# A nanobody against a Virgibacillus glutaredoxin family protein

The binder covers a patch of this glutaredoxin family protein made up of an acidic loop, the helix that follows it, and a neighbouring strand. All structures and changes in binding described here come from computation, with no laboratory measurement.

Target sequence: MNERNVIVYVSDDCSQCDKLLAHLNTLNVNFQTKNVSENHEYMEQLQEKGVFGTPVTFVDDQMVLGLQKNKINRILSAGNQGSTFFSSEYGSY

Starting nanobody: QVQLAETGGGLVQPGGARTLSCAASESVSSMYAVGWYRQAPGKPRELVAEINRKGRITYGDSLKGRFTISRDNAANTVNLQMNNLAPEDTALYYCNARDLRGGIMFGYWGQGTQVTVSS

This is the structural model for those sequences.
Amino acid sequence: MNERNVIVYVSDDCSQCDKLLAHLNTLNVNFQTKNVSENHEYMEQLQEKGVFGTPVTFVDDQMVLGLQKNKINRILSAGNQGSTFFSSEYGSY
Amino acid sequence: QVQLAETGGGLVQPGGARTLSCAASESVSSMYAVGWYRQAPGKPRELVAEINRKGRITYGDSLKGRFTISRDNAANTVNLQMNNLAPEDTALYYCNARDLRGGIMFGYWGQGTQVTVSS
């Protein structure tokens, strides 16, 4: 079981958040979503890490700020042989 | 648990139109987002369109201008109007709903409905 721990923080009225969630839905990955507009403790968690905006994606210990689809794909690809994108196999860089 | 049922698939000639409907076991207006994805043979799944609870619509990049999503609260459905269909639109179309409870998002998928565009 080489599944990654994927957690995404999002807020209401956030078009980049909507696009990120849709992107994750196209990947073969399980993820949890925490909505900071529904629970202010989630925003406090981010602020303690120096993050003051959404979306933010955590893949295990790695933080990805904003809508960075390619970076998320690369991080997931490095831990999973069943990559969901068609790029050449250059490893994680 | 949210159950999703897709209807409206079938065989369509090129240039034709078709409306897909997704019925949900819970109110579609209370879902965080409800929308359509598709997967063609040999291709990854892609977003077609989705509408969130505030009415914001997100369309997939390859579908601009030909497809329209709408929410029908009276019928409790999310509908996808597809126009000017082409063979590349042949795919299994899935309804997806995201439900937010206590700050945690839960995702649900339907079984899918096949749309086949053949010349």

Residues are numbered sequentially along each chain, without an antibody numbering scheme. On the target, the loop includes Asp12 to Cys14, the helix face spans Ser15 to Thr26, and the strand includes Gln32 to Asn35. Every edit is to the nanobody, and each variant is compared with the baseline, the best design up to that point.

## The strand and the acidic patch

What does L100F do in CDR3?

Prediction: A loss. The binder's Leu100 only grazes target Asn35 and Glu38, while phenylalanine rests against Thr33 and Asn35. A bulky ring may suit this polar surface poorly despite the closer contact. Leucine stays.

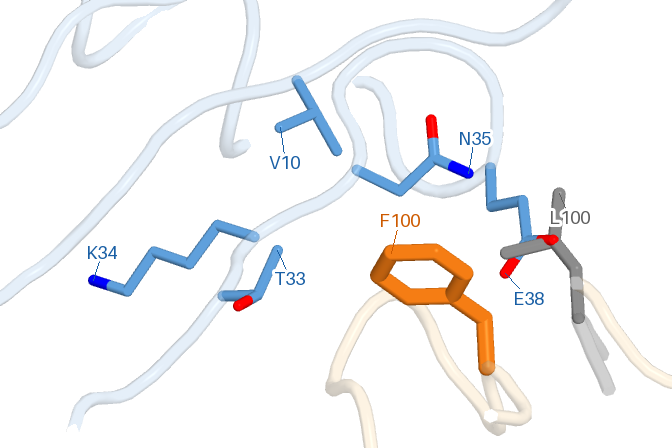
L100F beside target Thr33, Asn35 and Glu38, with the old side chain gray, the new one orange and target residues blue. The close-ups each come from a single predicted structure, whose polar contacts are dashed; the text follows the consensus of the predictions, so the two can differ.

How does R56F fare in CDR2?

Prediction: No real change. The binder's Arg56 lies against target Asp13 and Ser15 and forms salt bridges with Asp13 and Asp18. Phenylalanine makes no lasting contact, which suggests those bridges contribute little overall. The baseline stands.

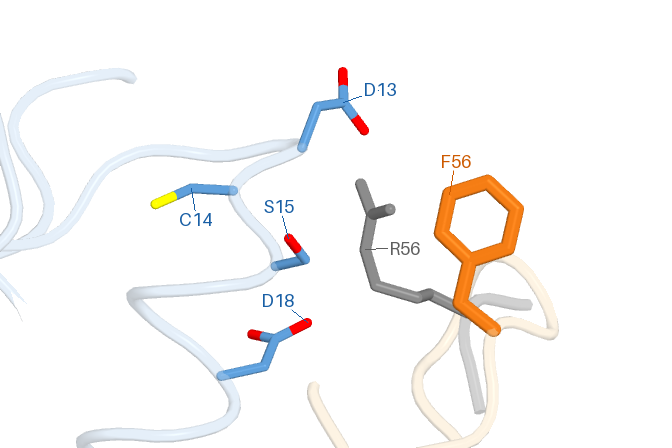
R56F near target Asp13, Cys14, Ser15 and Asp18.

What follows from E50R, also in CDR2?

Prediction: A large loss. The binder's Glu50 just brushes target Asp18, so a positive charge might seem attractive. With arginine, however, the model cannot place the binder reliably, leaving no contacts to explain the result. Glutamate stays.

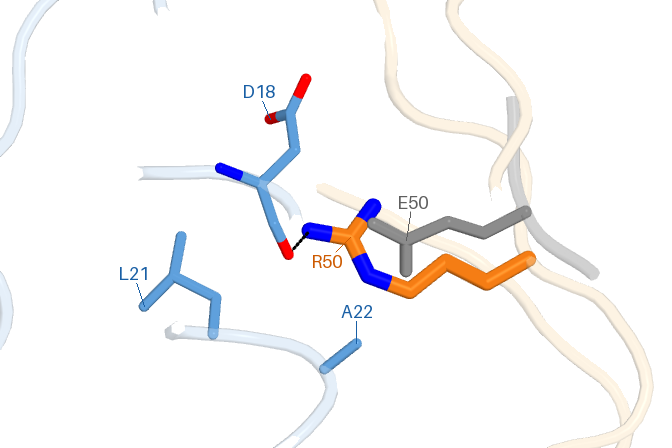
E50R with target Asp18, Leu21 and Ala22.

## Around the helix

What is the effect of D99Q in CDR3?

Prediction: The edit should be harmless. Neither aspartate nor glutamine holds a contact with the target, so removing the charge presumably matters little. The binder's Ile104 newly meets target Tyr42, but the baseline is unchanged.

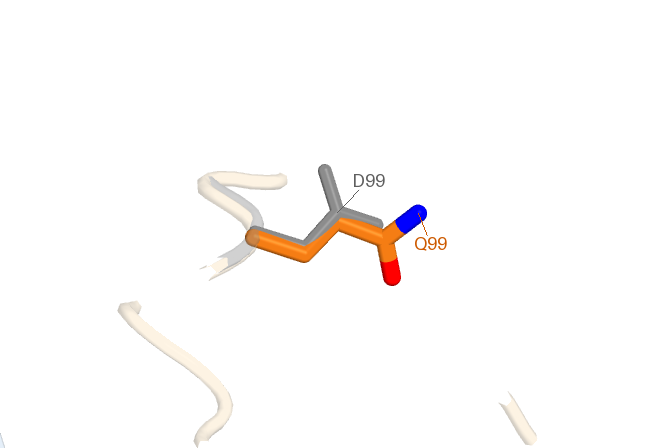
D99Q, with no target residue close enough to draw.

How about Y32V in CDR1?

Prediction: Little difference. The binder's Tyr32 rests on target Leu21, a contact the shorter valine loses. Elsewhere, binder Met105 gains a backbone hydrogen bond with target Phe31, while binder Arg53 loses its salt bridge to Glu38. These changes may offset each other, and tyrosine stays.

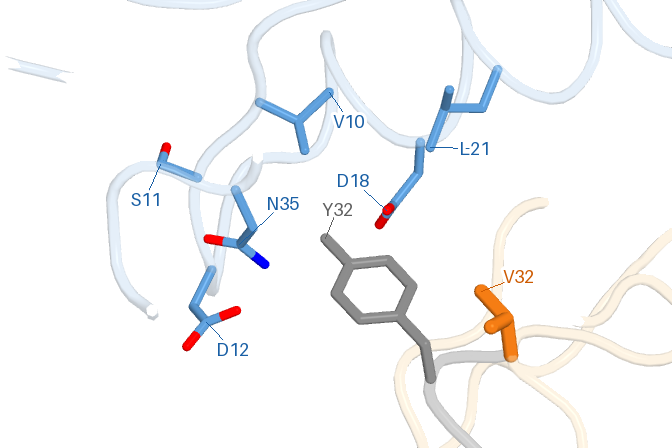
Y32V near target Asp18, Leu21 and Asn35.

What happens with T58I+R98M, in CDR2 and CDR3?

Prediction: A gain. The binder's Thr58 scarcely reaches target Asp18 and Lys19, whereas isoleucine packs against both. Binder position 98 moves from target Leu21 to Asn25 as arginine becomes methionine.

The binder's framework Tyr37 shifts its packing from target Asn25 to Ala22, binder Asp61 forms a salt bridge with Lys19, and binder Met105 bonds to the backbone of Phe31. Nonpolar side chains plausibly fit the helix more snugly, though neither edit can take sole credit. Both enter the baseline.

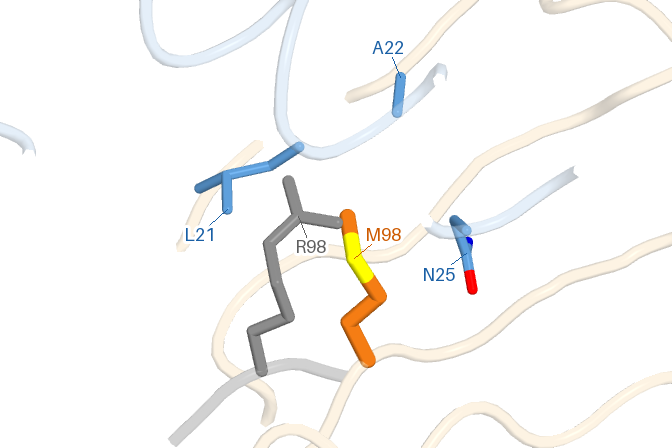
R98M beside target Leu21, Ala22 and Asn25.

## The strand edge and CDR2

What does I104R+M105I do in CDR3?

Prediction: The pair is expected to be neutral. Binder position 104 only skims the target around Phe31 and Gln32 with either side chain. Binder Ile105 keeps methionine's packing and backbone bond with target Phe31 and adds contact with Thr33. With the main interactions preserved, little seems to change, and neither edit is kept.

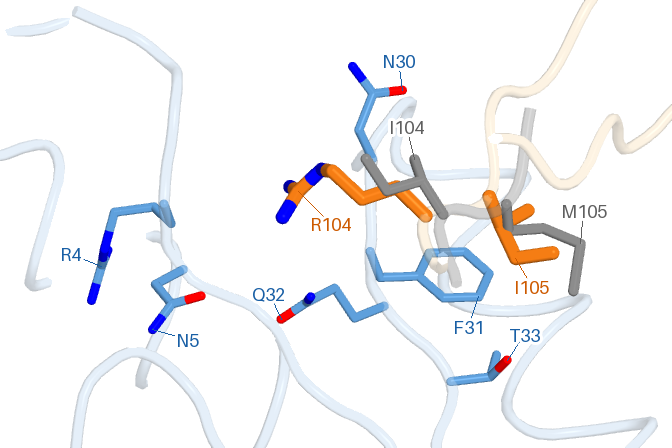
I104R+M105I alongside target Asn30, Phe31, Gln32 and Thr33.

How does N52D+G103S fare?

Prediction: This variant is expected to hurt binding. In CDR2, replacing the binder's Asn52 turns a light touch on target Asp18 into a close approach of two negative charges. In CDR3, Ser103 retains glycine's backbone hydrogen bond with target Thr33. Repulsion is the likelier cause, although the edits are not tested separately. Both are dropped.

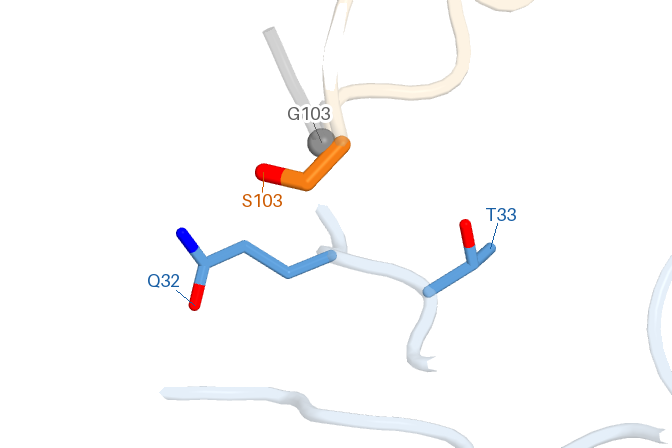
G103S next to target Gln32 and Thr33.

What comes of G103E?

Prediction: Neither gain nor loss. Glutamate keeps the backbone bond to target Thr33, packs against Lys34 and Tyr42, and hydrogen-bonds to Tyr42. Binder Arg56 also bonds to the backbone of target Asp12. The cost of drawing a charge away from water may cancel these additions. Glycine stays.

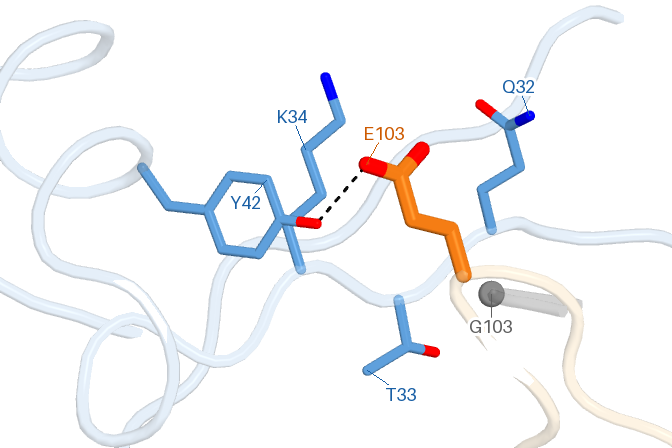
G103E with target Thr33, Lys34 and Tyr42.

## The loop and helix face

What does Y59F change in CDR2?

Prediction: Essentially nothing. Both rings make only glancing contact with target Lys19, so the binder's hydroxyl appears dispensable. The baseline keeps tyrosine.

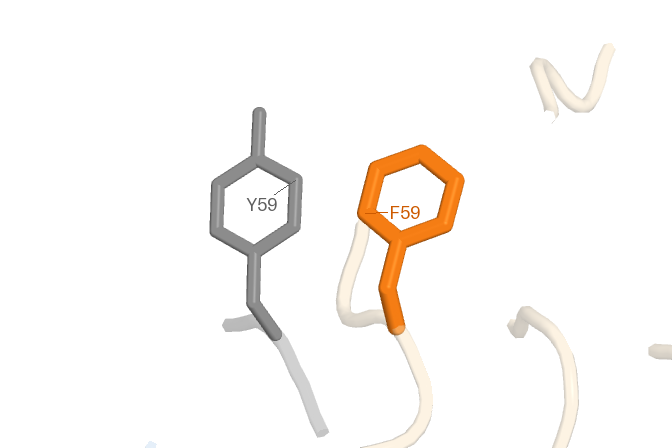
Y59F, with no target residue near enough to show.

What is the effect of R56L?

Prediction: The edit is expected to help. Leucine gives up arginine's salt bridges with target Asp13 and Asp18 and nestles against Asp13, Cys14 and Ser15. Since phenylalanine found no stable contact here in the starting design, shape probably matters as well as nonpolar character.

Binder Tyr32 and Asn52 gain hydrogen bonds to target Asn35 and Asp18, respectively, and binder Tyr37 packs against Asn25 again. The binder's Asp61 bridge and Met105 backbone bond disappear. Leu56 joins the baseline.

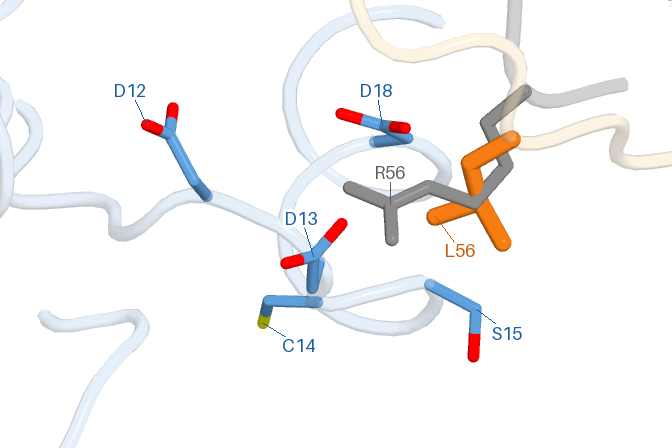
R56L beside target Asp13, Cys14, Ser15 and Asp18.

How does K54R+I58T fare in CDR2?

Prediction: A loss. Binder Arg54 keeps lysine's contact with target Asp12 and adds salt bridges to Asp12 and Asp13. Binder Thr58 retains contact with target Lys19 but loses isoleucine's packing on Ser15 and Asp18. The binder's Asp61 bridge returns, while its Tyr37 stops packing against target Asn25. Lost packing seems to outweigh the added charge pairs, and the baseline holds.

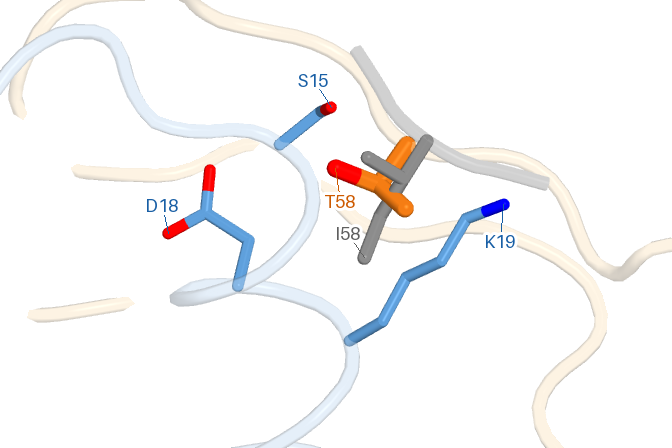
I58T near target Ser15, Asp18 and Lys19.

What happens with M98R+L100E in CDR3?

Prediction: The pair is predicted to be harmful. Binder Met98 spans target Leu21 and Asn25, but arginine packs only on Leu21. Binder Glu100 trades leucine's packing on target Thr33 for a hydrogen bond and sits near the similarly charged Glu38.

The binder also loses the links from its Tyr32, Arg53 and Met105 to target Asn35, Asp12 and Thr33, respectively. Reduced packing and repulsion could both contribute. Neither edit is kept.

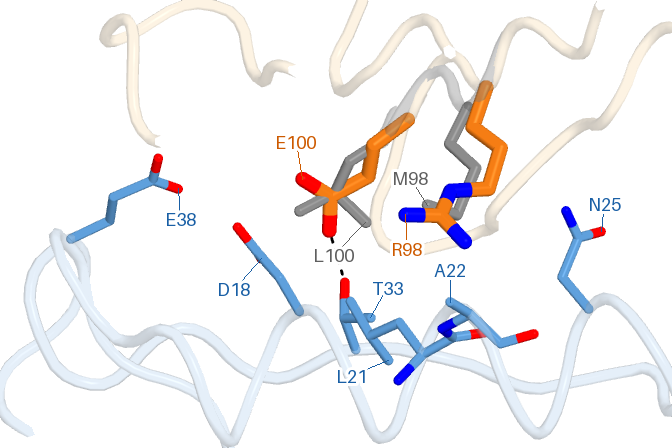
M98R+L100E with target Leu21, Asn25, Thr33 and Glu38.

What follows from L56R+M98R?

Prediction: Restoring both arginines is expected to hurt. Binder Arg56 bridges to target Asp18 and still touches Ser15, but loses leucine's contacts with Asp13 and Cys14. Binder Arg98 again misses target Asn25.

The whole binder shifts, taking its Tyr37 off target Ala22 and its Ile58 off Ser15. Binder Glu50 moves away from target Asp18, but that relief apparently cannot offset the lost packing. The baseline stands.

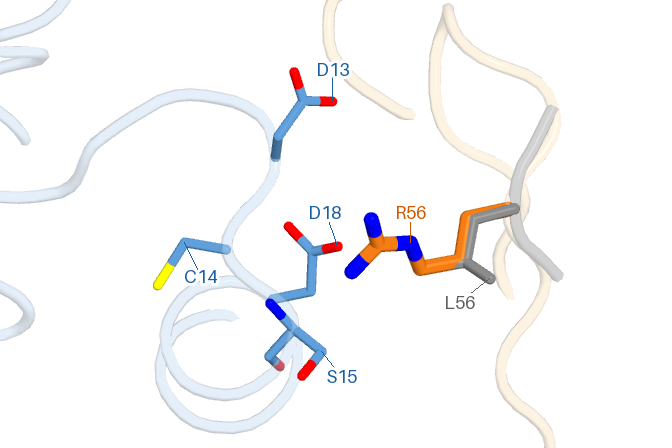
L56R near target Asp13, Cys14, Ser15 and Asp18, with the old binder overlaid on the new pose.

## From strand to loop

What does G103I do in CDR3?

Prediction: A gain. Isoleucine preserves the backbone bond with target Thr33 and packs against Gln32 and Lys34, whose side chains flank it on the strand. Unlike glutamate, it adds contact without bringing a charge, and its branched shape favors an extended backbone. Either feature may explain the benefit. Ile103 enters the baseline.

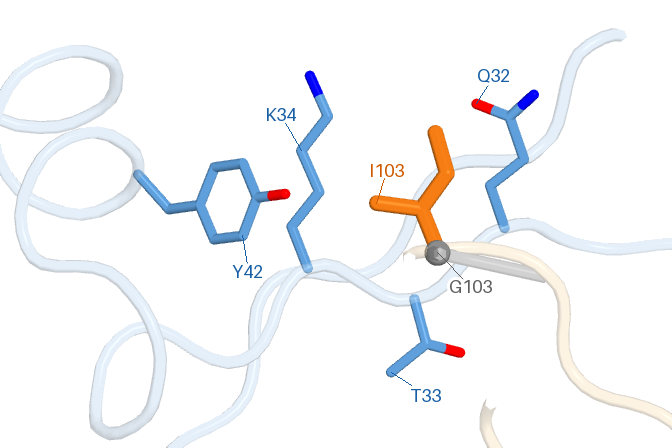
G103I beside target Gln32, Thr33 and Lys34.

How does K54R+M98N fare?

Prediction: No appreciable change. Binder Arg54 stays against target Asp12 and adds a salt bridge to Asp13. Binder Asn98 hardly reaches target Asn25, where methionine packs, and binder Met105 loses contact with Phe31. The bridge may balance these losses, or each effect may be small. Neither edit is kept.

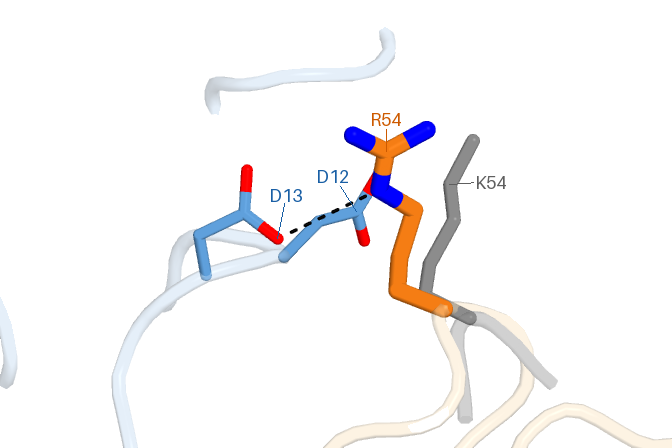
K54R next to target Asp12 and Asp13.

## What this target wants

The best design carries R56L+T58I+R98M+G103I. It is predicted to bind far better than the starting nanobody, with a confidently modelled interface.

Final sequence: QVQLAETGGGLVQPGGARTLSCAASESVSSMYAVGWYRQAPGKPRELVAEINRKGLIIYGDSLKGRFTISRDNAANTVNLQMNNLAPEDTALYYCNAMDLRGIIMFGYWGQGTQVTVSS

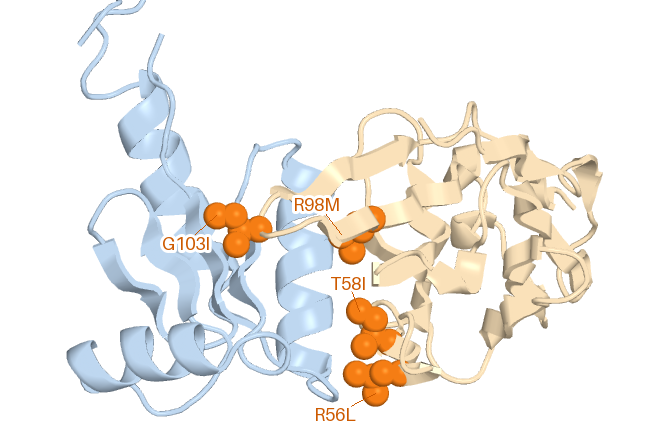
The final complex, with the target pale blue, the binder pale orange and side chains that differ from the start as orange spheres.

The predictions favor well-fitted aliphatic side chains, even on this polar surface. The clearest cases are binder Leu56 against target Asp13 to Ser15 and binder Ile103 against Gln32 and Lys34, with its backbone bonded to Thr33. Binder Ile58 and Met98 cover the helix, though their support comes only from paired edits.

Around these, the binder's Tyr37, Leu47 and Asn96 meet the helix at Ala22 to Thr26, and its Leu100 and Met105 lie against the strand. The binder also keeps polar links from Tyr32 to target Asn35, Asn52 to Asp18, and Arg53 to Glu38.

The predictions argue against arginine at binder position 50 and phenylalanine at 100. Less directly, they discourage acidic residues at 52 and 100, near target Asp18 and Glu38. They also favor keeping close packing at the loop and helix over trading it for extra salt bridges.